Antibody variants against a bacterial plasmid stabilization protein

The target, a plasmid stabilization system protein, possibly one domain of it: MNIKLITTIEYNQTFSRAYKKLSLKEKILAEKREKIFRQNAFDPKLKTHKLKGKLKDYWLFSITYSHRILFKFTIKGKVLFYDIGDHDIYQ

The starting antibody Fv, with heavy (HC) and light (LC) chains each numbered sequentially: VH: EVQLVESGAEVKKPGASVKVSCKASGYTFTNYNIHWVRQAPGQRLEWMGWISPYDGDTKYSQKFQDRVTITRDTSASTAYMELSSLRSEDTAIYYCARLPLFIMGGKRSTPDSYKDYWGQGTLVTVSS VL: QSALTQPASVSGSPGQSITISCTGTSSDVDLYDVVSWFQQHPGKAPKLMLYDVSTRPSGVSSRFSGSKSGNTASLTISGLQAEDEADYYCSSPAESNPLVFGGGTKLTVL

A model of the two together, with the target as the first chain:
């Protein structure tokens, strides 16, 4: 059982700035996926996975087939969103 | 207990401005957007705009964008809506609200119940 | 002109079910996946009854349900009660405004 109950999400400045640049439709999709994420961070629709290499403590989940959210688990039930966008967010 | 308390009723002349305040309590003010919605007597609800209190970012309805300014004071947990160049058609009840609606930018968010919270409404009367 | 069209009024008898429609103008039907419904009694602030088409906030009766097909959302109230007599507004994002309200529907319980 890999259900992870998320009680708190914080957004850093990079995430907030990237989010503002999204189209209205991309914002709607992002918010729908965030609601799924809050219920189960490992819901199969999200394709949540941990990164390797330089970003090994970071995770991604998908909002579209091209866009993802970069995040980190900080403490119990708490998550920090670092960035949203396409491939460039995890260089 | 989450509460939004608005400033009192106002009577204005055409051409004046009005500034309505909305003091929030019972939650972390910077975590949720504040919407402003008005309703003229016997008329539909009209969305005027919102503010993210975290960074002060705003969005305005195209109808009001030339006359409305929404601001906040985070130290007072208070949002403000100012409407300028008032006309008689601006006579309405003005509500502030914390709405869990799906249009967000610049928002900081924490988990909560997806409940709405409304101020009591501020009647603004514009008459000559 | 509203981007969301609702009937001006609907009526029903106690115990019946009624449905209020909310039709948008956009061909991008995904905009209507985030329709909300508000109830407003005279002299009171609105109250959120449904969001994201069909999700009830805590404390809202299961007699209130919602659905969507294409650009039309529906609010259904079953087991109609006198206290359900109120104005009902739908809302959703639109192309030029992040949020718009429908024109409202007056529900009369006979």
């Amino acid at each position: 059982m890999n259900i992870k109950l998320i009680t708190t999400i914080e957004y850093n400045q990079t995430f907030s700035r990237a989010y503002k640049k999204l189209s209205l439709k991309e914002k709607i999709l992002a918010e729908k996926r965030e609601k799924i994420f809050r219920q189960n961070a490992f819901d199969p629709k999200l394709k949540t996975h941990k990164l390797k290499g330089k970003l090994k403590d970071y995770w991604l989940f998908s909002i579209t087939y091209s866009h993802r959210i970069l995040f980190k688990f900080t403490i119990k039930g708490k998550v920090l969103f670092y960035d949203i966008g396409d491939h460039d967010i995890y260089q | 207990e989450v509460q939004l308390v608005e400033s009192g009723a106002e009577v204005k002349k055409p051409g004046a401005s009005v500034k309505v305040s909305c003091k929030a309590s019972g939650y972390t003010f910077t975590n949720y957007n504040i919407h402003w919605v008005r309703q003229a007597p016997g008329q539909r609800l009209e969305w005027m705009g919102w503010i993210s209190p975290y960074d002060g970012d705003t969005k305005y309805s195209q109808k009001f964008q030339d006359r409305v300014t929404i601001t906040r004071d985070t130290s007072a947990s208070t949002a403000y809506m100012e409407l300028s160049s008032l006309r008689s058609e601006d006579t309405a009840i003005y509500y502030c609200a914390r709405l869990p609606l799906f249009i967000m930018g610049g928002k900081r968010s924490t988990p909560d119940s997806y409940k709405d919270y409304w101020g009591q409404g501020t009647l603004v009367t514009v008459s000559s | 002109q509203s981007a969301l069209t609702q009937p001006a009024s609907v009526s029903g008898s106690p115990g019946q079910s009624i449905t209020i429609s909310c039709t948008g103008t956009s061909s991008d039907v995904d905009l209507y996946d985030v329709v909300s419904w508000f109830q407003q009694h005279p002299g009171k602030a609105p109250k959120l009854m449904l969001y994201d088409v069909s999700t009830r906030p805590s404390g809202v009766s299961s007699r209130f349900s919602g659905s969507k097909s294409g650009n039309t959302a529906s609010l259904t109230i079953s087991g109609l009660q006198a206290e359900d007599e109120a104005d009902y507004y739908c809302s959703s994002p639109a192309e030029s405004n992040p949020l718009v309200f429908g024109g409202g529907t007056k529900l009369t319980v006979l």

All structures and outcomes here are computed predictions, and none is a laboratory measurement.

Problem. In CDR-H3, HC Phe102 rests against target Lys27 and Ile28, while HC Met104 contacts target Tyr19 and Glu31 and makes a backbone hydrogen bond to the latter. What happens with HC p.Phe102Gly and HC p.Met104Phe together?

Solution. The variant comes out behind the starting design in the prediction and is dropped. The model cannot place it reliably on the target. Losing a ring's nonpolar surface could be responsible, as could replacing a flexible side chain with a rigid one.

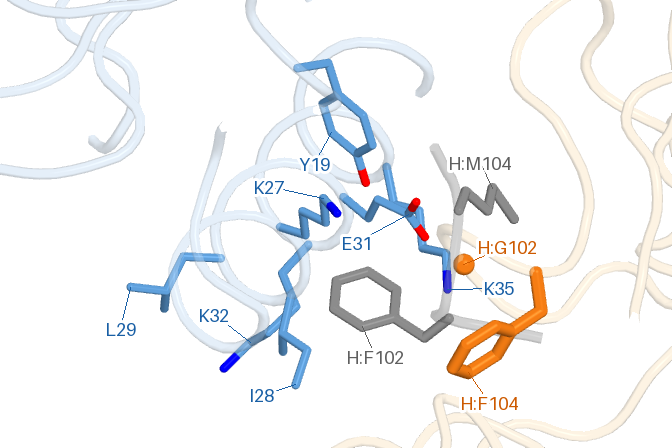
HC p.Phe102Gly and p.Met104Phe, overlaid on the earlier pose near target Tyr19, Lys27, Ile28 and Glu31, with old side chains gray, new ones orange and target residues blue. These views use one predicted model apiece and draw its polar contacts as dashes; the description keeps to bonds found in a majority of the models.

Problem. HC Pro111 in CDR-H3 lies against target Thr7, and LC Asp33 in CDR-L1 forms a salt bridge with target Lys32. How does the starting design respond to HC p.Pro111Leu with LC p.Asp33Tyr?

Solution. By the model, it becomes less likely to bind, so neither mutation stays. No dependable pose emerges. Tyrosine cannot supply the charge for the salt bridge, and leucine may loosen a loop that proline stiffens; either could matter.

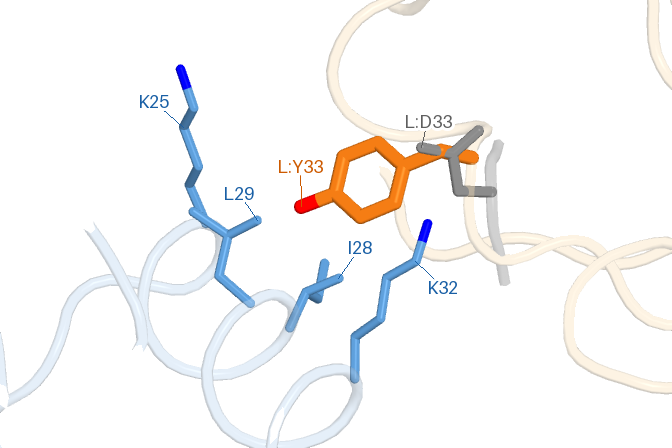
LC p.Asp33Tyr near target Lys25, Ile28, Leu29 and Lys32.

Problem. In CDR-H3, HC Arg108 leans on target Tyr11 and HC Tyr114 on target Lys35. What follows from HC p.Arg108Leu and HC p.Tyr114Trp?

Solution. This variant comes out far ahead in the prediction and becomes the best design so far. HC Leu108 lies against target Glu10, HC Trp114 keeps the contact with target Lys35, and HC Ser109 gains a hydrogen bond to target Glu34. Leucine may fit the target's strand more neatly, and shedding a positive charge may suit this lysine-rich protein, but this variant alone cannot divide the credit.

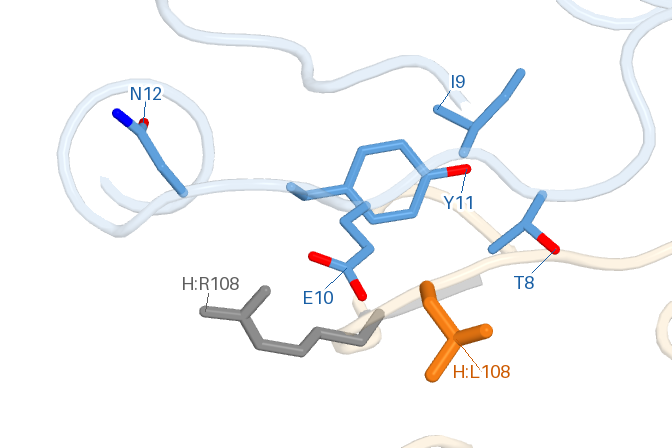
HC p.Arg108Leu beside target Ile9, Glu10 and Tyr11.

Problem. HC Gly106 in CDR-H3 only grazes target Tyr11 and Ser16. What does HC p.Gly106Asp do?

Solution. It falls far behind the best design so far in the prediction and is discarded. The aspartate forms a salt bridge with target Lys20, but the pose moves. HC Ile103 gains contact with target Lys27, and HC Lys107 with target Tyr11 and Phe15. Meanwhile HC Phe102 leaves target Leu24 and Lys27, and HC Ile103 loses its backbone hydrogen bond to target Glu31. The loop probably depends on glycine's smallness or flexibility.

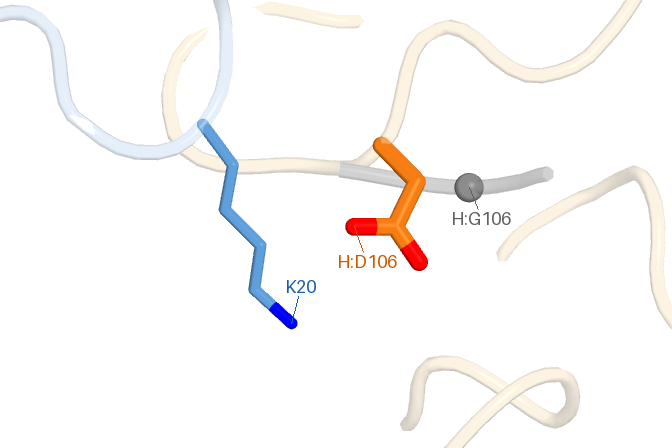
HC p.Gly106Asp and target Lys20, with the earlier binder overlaid on the new pose.

Problem. LC Ala94 in CDR-L3 brushes target Leu24. How does LC p.Ala94Asp compare?

Solution. The prediction is about level, and alanine is retained. Aspartate meets target Leu24 just as lightly and finds no charged partner, which suggests that this side chain contributes little to the interface.

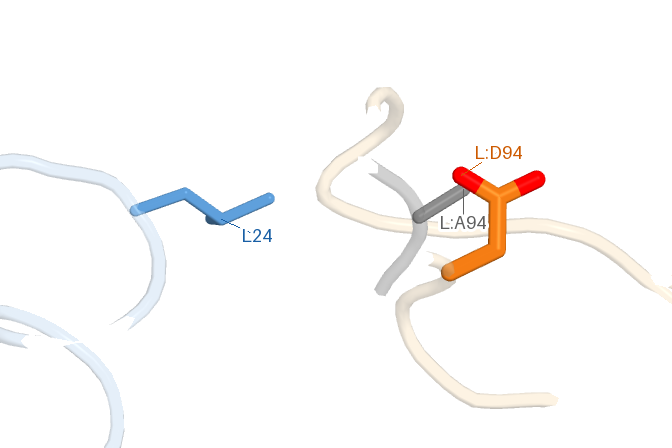
LC p.Ala94Asp next to target Leu24.

Problem. HC Tyr54 in CDR-H2 has no lasting contact with the target. What is the effect of HC p.Tyr54Arg?

Solution. The model rates the variant much less likely to bind, and tyrosine stays. Arginine finds no regular partner either. Elsewhere, HC Met104 loses its contact with target Tyr11 and its backbone hydrogen bond to target Glu31, and the backbones of HC Lys107 and target Tyr11 no longer pair. The tyrosine may support CDR-H3 indirectly.

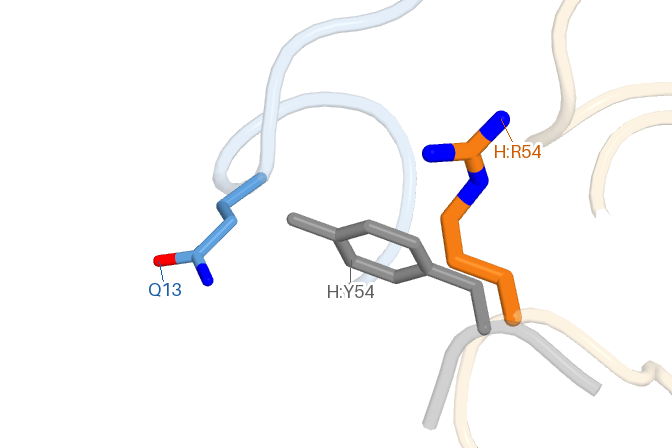
HC p.Tyr54Arg near target Gln13.

Problem. LC Glu95 in CDR-L3 makes only glancing contact with target Leu24. How does LC p.Glu95Phe fare?

Solution. It ends up far behind in the prediction and is set aside. The ring does not settle against the target, and HC Ser109 loses a hydrogen bond to target Tyr11. The local contacts do not explain so large a change.

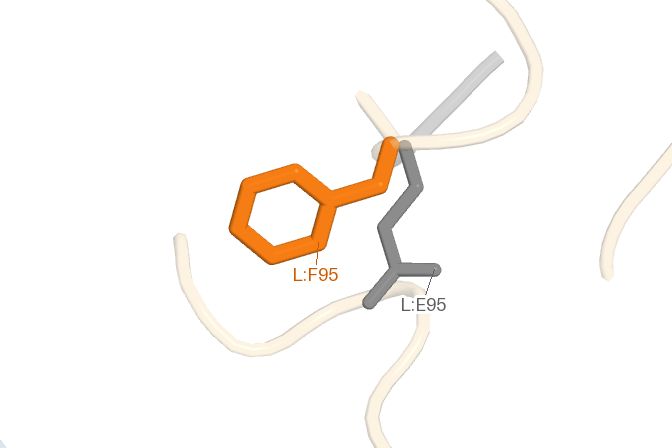
LC p.Glu95Phe, with the earlier binder overlaid on the new pose and no target residue close enough to draw.

Problem. HC Ser109 in CDR-H3 pairs backbone to backbone with target Ile9, sits against target Tyr11, and hydrogen-bonds to target Tyr11, Glu34 and Arg38. What comes of HC p.Ser109Arg?

Solution. Binding becomes far less likely by the model, so serine remains. The variant has no trustworthy placement. Arginine is probably too long for a site arranged around a small hydroxyl, and it would bring positive charge toward target Arg38.

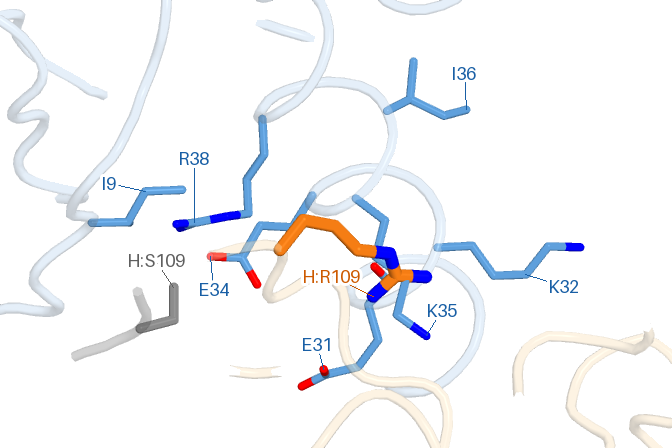
HC p.Ser109Arg, overlaid on the earlier pose near target Ile9, Glu34 and Arg38.

Problem. LC Pro98 in CDR-L3 makes no consistent target contact. Where does LC p.Pro98Phe leave the design?

Solution. The prediction puts it far behind, and the mutation is not kept. Phenylalanine just reaches target Lys27, while HC Met104 and HC Lys107 lose their hold on target Tyr11, and HC Met104 also loses its backbone hydrogen bond to target Glu31. Proline may maintain a CDR-L3 shape that helps position CDR-H3.

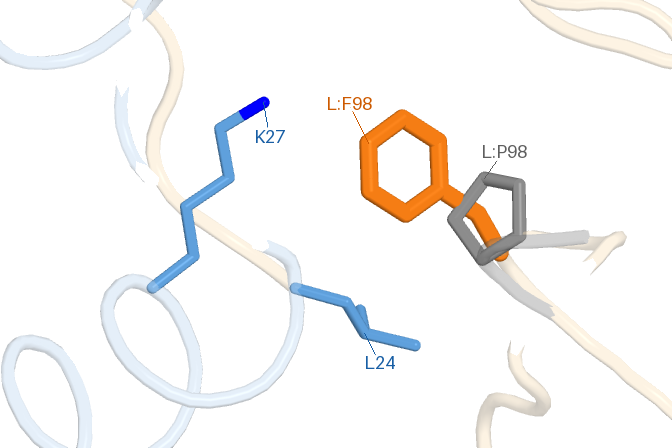
LC p.Pro98Phe near target Leu24 and Lys27.

Problem. Consider LC Glu95 again, at the fringe of target Leu24. What does LC p.Glu95Pro bring?

Solution. This variant is much less likely to bind, by the model, and glutamate stays. Proline makes no lasting contact, and the hydrogen bond from HC Ser109 to target Tyr11 again disappears. Both proline and phenylalanine remove a negative charge, which may be useful against a basic target, though no salt bridge confirms this.

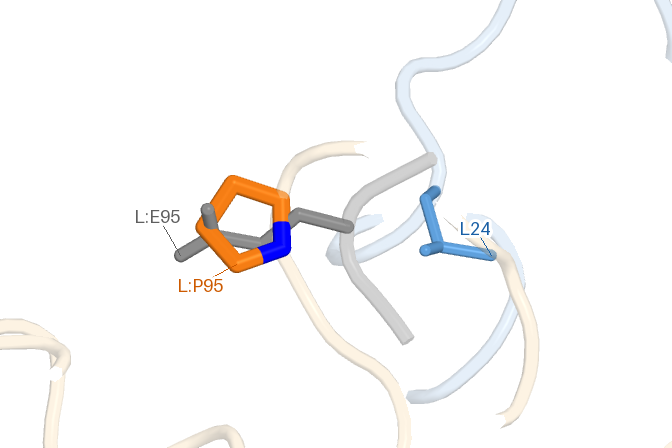
LC p.Glu95Pro near target Leu24.

Problem. In CDR-H3, HC Leu108 contacts target Glu10, and HC Thr110 skims target Thr7, Thr8 and Arg38. What results from HC p.Leu108Glu with HC p.Thr110Ala?

Solution. The pair comes out behind in the prediction and is dropped. Alanine keeps the same faint contacts. The new glutamate still lies against target Glu10, bringing like charges together. Repulsion is a plausible cause, although the loss of threonine may contribute.

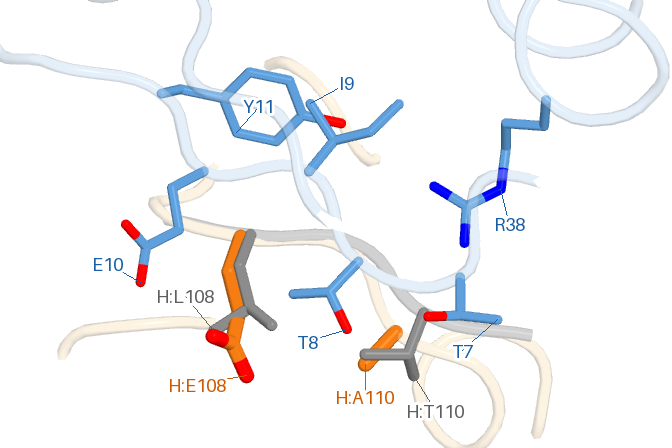
HC p.Leu108Glu and p.Thr110Ala near target Thr7, Thr8, Glu10 and Arg38.

Problem. HC Trp114 in CDR-H3 rests on target Lys35. What happens when HC p.Trp114Tyr restores the original residue?

Solution. The variant comes out ahead in the prediction and is now the best design so far. Tyrosine contacts both target Lys35 and Arg38, although HC Ser109 gives up its hydrogen bond to target Glu34. The smaller ring may fit better beside these long basic side chains. Only HC p.Arg108Leu now separates this design from the start, so that mutation accounts for the predicted gain.

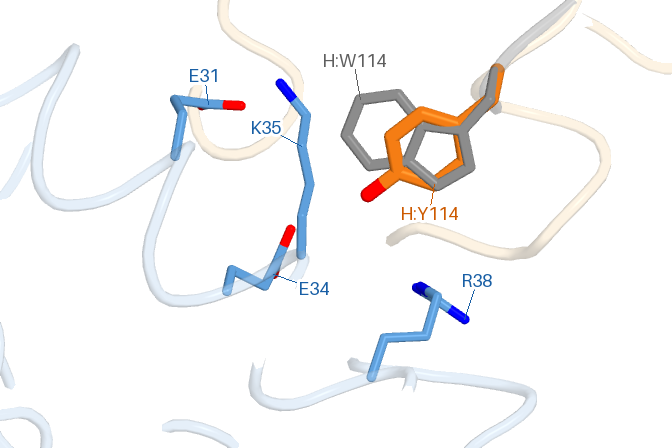
HC p.Trp114Tyr near target Glu34, Lys35 and Arg38.

Problem. In this design, HC Phe102 covers target Leu24, Lys27 and Ile28. How does HC p.Phe102His perform?

Solution. By the model it is far less likely to bind, and phenylalanine is kept. No convincing pose is found. Histidine's smaller, polar ring is presumably a poor match for leucine, isoleucine and the hydrocarbon stem of lysine.

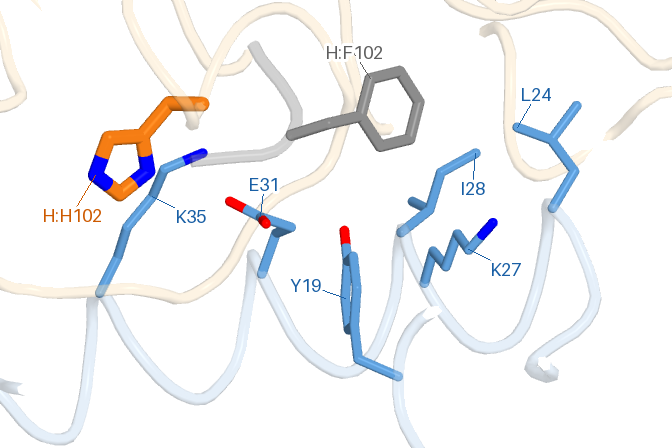
HC p.Phe102His, overlaid on the earlier pose near target Leu24, Lys27 and Ile28.

Problem. The backbone of HC Lys107 hydrogen-bonds to that of target Tyr11, while HC Leu108 lies on target Glu10. What do HC p.Lys107Gly and HC p.Leu108Ser do together?

Solution. They put the variant behind in the prediction, and neither is adopted. Glycine preserves the backbone bond and serine still contacts target Glu10, so the contacts offer little explanation. A floppier loop or a smaller nonpolar surface could be the cost.

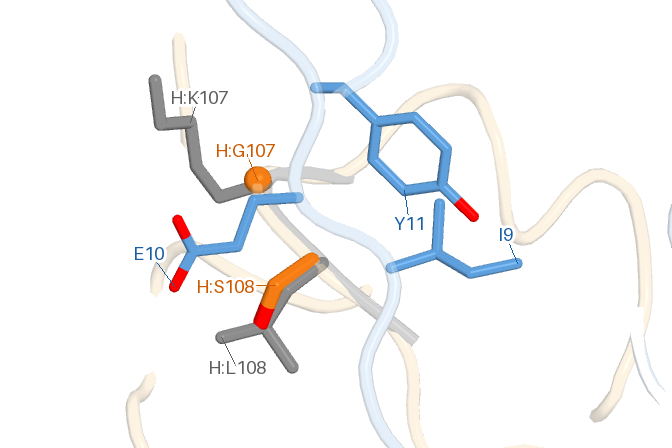
HC p.Lys107Gly and p.Leu108Ser beside target Ile9, Glu10 and Tyr11.

Problem. Return to HC Phe102, against target Leu24, Lys27 and Ile28. What is the effect of the hydroxyl added by HC p.Phe102Tyr?

Solution. The variant lands far behind in the prediction and is discarded. The model cannot settle on a pose. Taken with histidine, this suggests a closely fitted nonpolar site with little tolerance for a polar group.

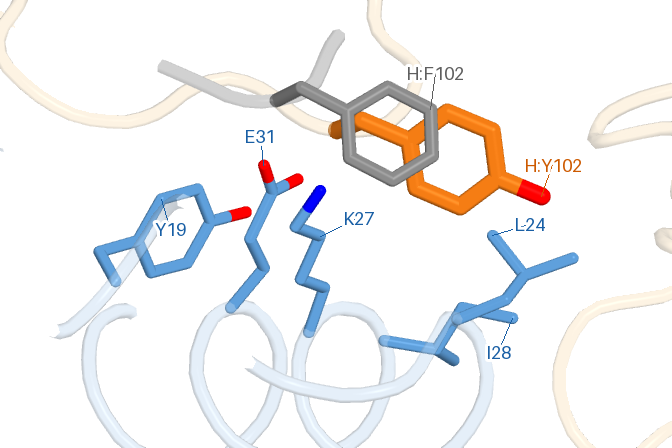
HC p.Phe102Tyr near target Leu24, Lys27 and Ile28.

Problem. HC Gly105 in CDR-H3 lightly meets target Tyr19 and Glu31, and LC Pro93 in CDR-L3 sits against target Ile28. What comes of HC p.Gly105Ser with LC p.Pro93Gly?

Solution. The predicted likelihood of binding is about unchanged, and the best design so far stands. Serine makes firmer contact with target Tyr19, while the new LC glycine lets go of target Ile28. A gain may offset a loss, or both may matter little.

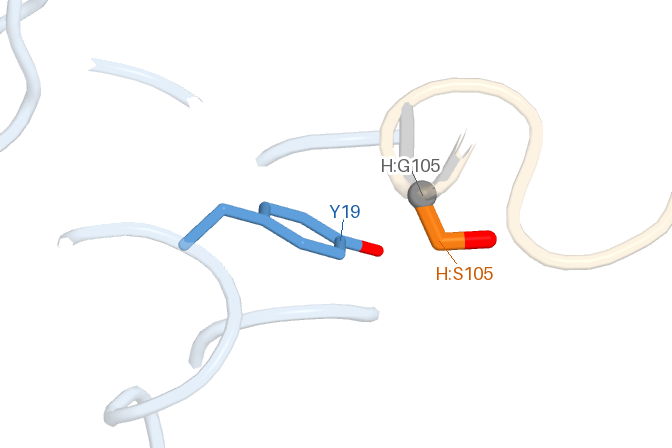
HC p.Gly105Ser beside target Tyr19.

Problem. HC Met104 now nestles among target Tyr11, Phe15, Tyr19, Ala30, Glu31, Glu34 and Phe81, with a backbone hydrogen bond to Glu31. HC Gly106 grazes target Tyr11 and Ser16. How does HC p.Met104Gln with HC p.Gly106Tyr fare?

Solution. The model finds binding much less likely, and both mutations are dropped. The variant cannot be placed with confidence. Glutamine would put a polar amide in a largely aromatic pocket, and tyrosine adds bulk where aspartate also fared poorly. Either may be enough.

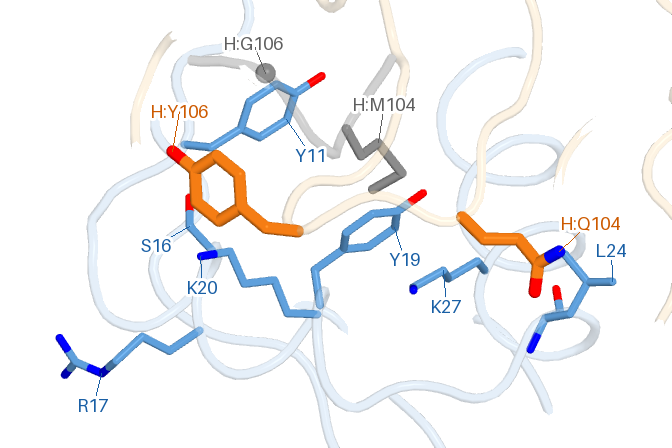
HC p.Met104Gln and p.Gly106Tyr, overlaid on the earlier pose near target Tyr11, Ser16 and Tyr19.

Problem. HC Phe102 lies across target Leu24, Lys27 and Ile28, and HC Met104 occupies the pocket by target Tyr11, Phe15 and Tyr19. What happens with HC p.Phe102Leu and HC p.Met104Phe, both still hydrophobic?

Solution. This variant comes out far behind in the prediction and is not kept. Leucine contacts target Glu31 instead, and the new phenylalanine finds no stable contact. HC Lys107, Leu108 and Ser109 lose their links to target Tyr11, Glu10 and Ile9, respectively. Shape appears to matter as well as hydrophobicity, though the two mutations cannot be judged separately.

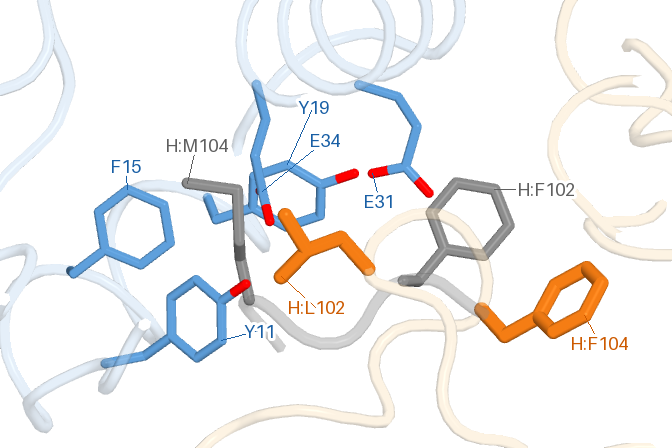
HC p.Phe102Leu and p.Met104Phe near target Tyr11, Phe15, Tyr19 and Glu31, with the earlier binder overlaid on the new pose.

The best design overall carries only HC p.Arg108Leu and comes out far ahead of the start in the prediction, with a confidently modelled interface: VH: EVQLVESGAEVKKPGASVKVSCKASGYTFTNYNIHWVRQAPGQRLEWMGWISPYDGDTKYSQKFQDRVTITRDTSASTAYMELSSLRSEDTAIYYCARLPLFIMGGKLSTPDSYKDYWGQGTLVTVSS VL: QSALTQPASVSGSPGQSITISCTGTSSDVDLYDVVSWFQQHPGKAPKLMLYDVSTRPSGVSSRFSGSKSGNTASLTISGLQAEDEADYYCSSPAESNPLVFGGGTKLTVL

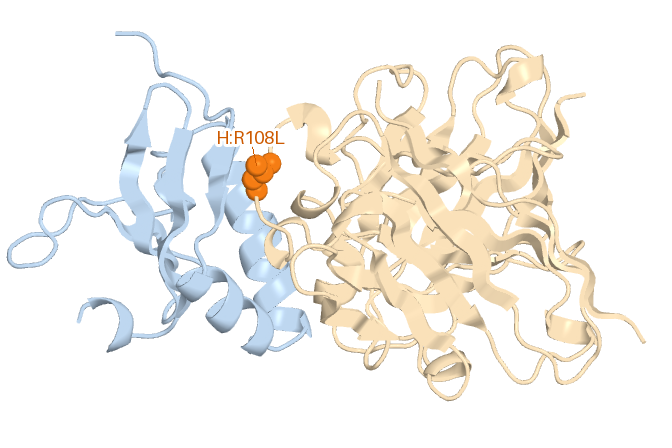
The whole final complex, with the target pale blue, the binder pale orange and the side chain that differs from the start as orange spheres.

Against this target, the predictions favor an interface carried by CDR-H3. They favor phenylalanine at HC 102 over target Leu24, Lys27 and Ile28, flexible methionine at HC 104 in the aromatic pocket, and glycine at HC 106. Along the target's strand, HC Lys107 and Ser109 pair through their backbones with target Tyr11 and Ile9. Here the preferences are leucine at HC 108 beside target Glu10 and a small hydroxyl side chain at HC 109. At HC 114, tyrosine is preferred to tryptophan against target Lys35 and Arg38.

Around this core, the favored design pairs aspartates with the target's lysines: HC Asp55 and Asp57 with Lys20, LC Asp28 with Lys25, LC Asp33 with Lys32, and LC Asp52 with Lys35. Most of these pairings go untested by mutation.

The predictions argue against polar rings at HC 102, bulk at HC 106 or 109 and, less certainly, an acid facing target Glu10. They also favor keeping HC Tyr54, LC Glu95 and LC Pro98, whose replacement is costly in the model even though they make little or no contact with the target.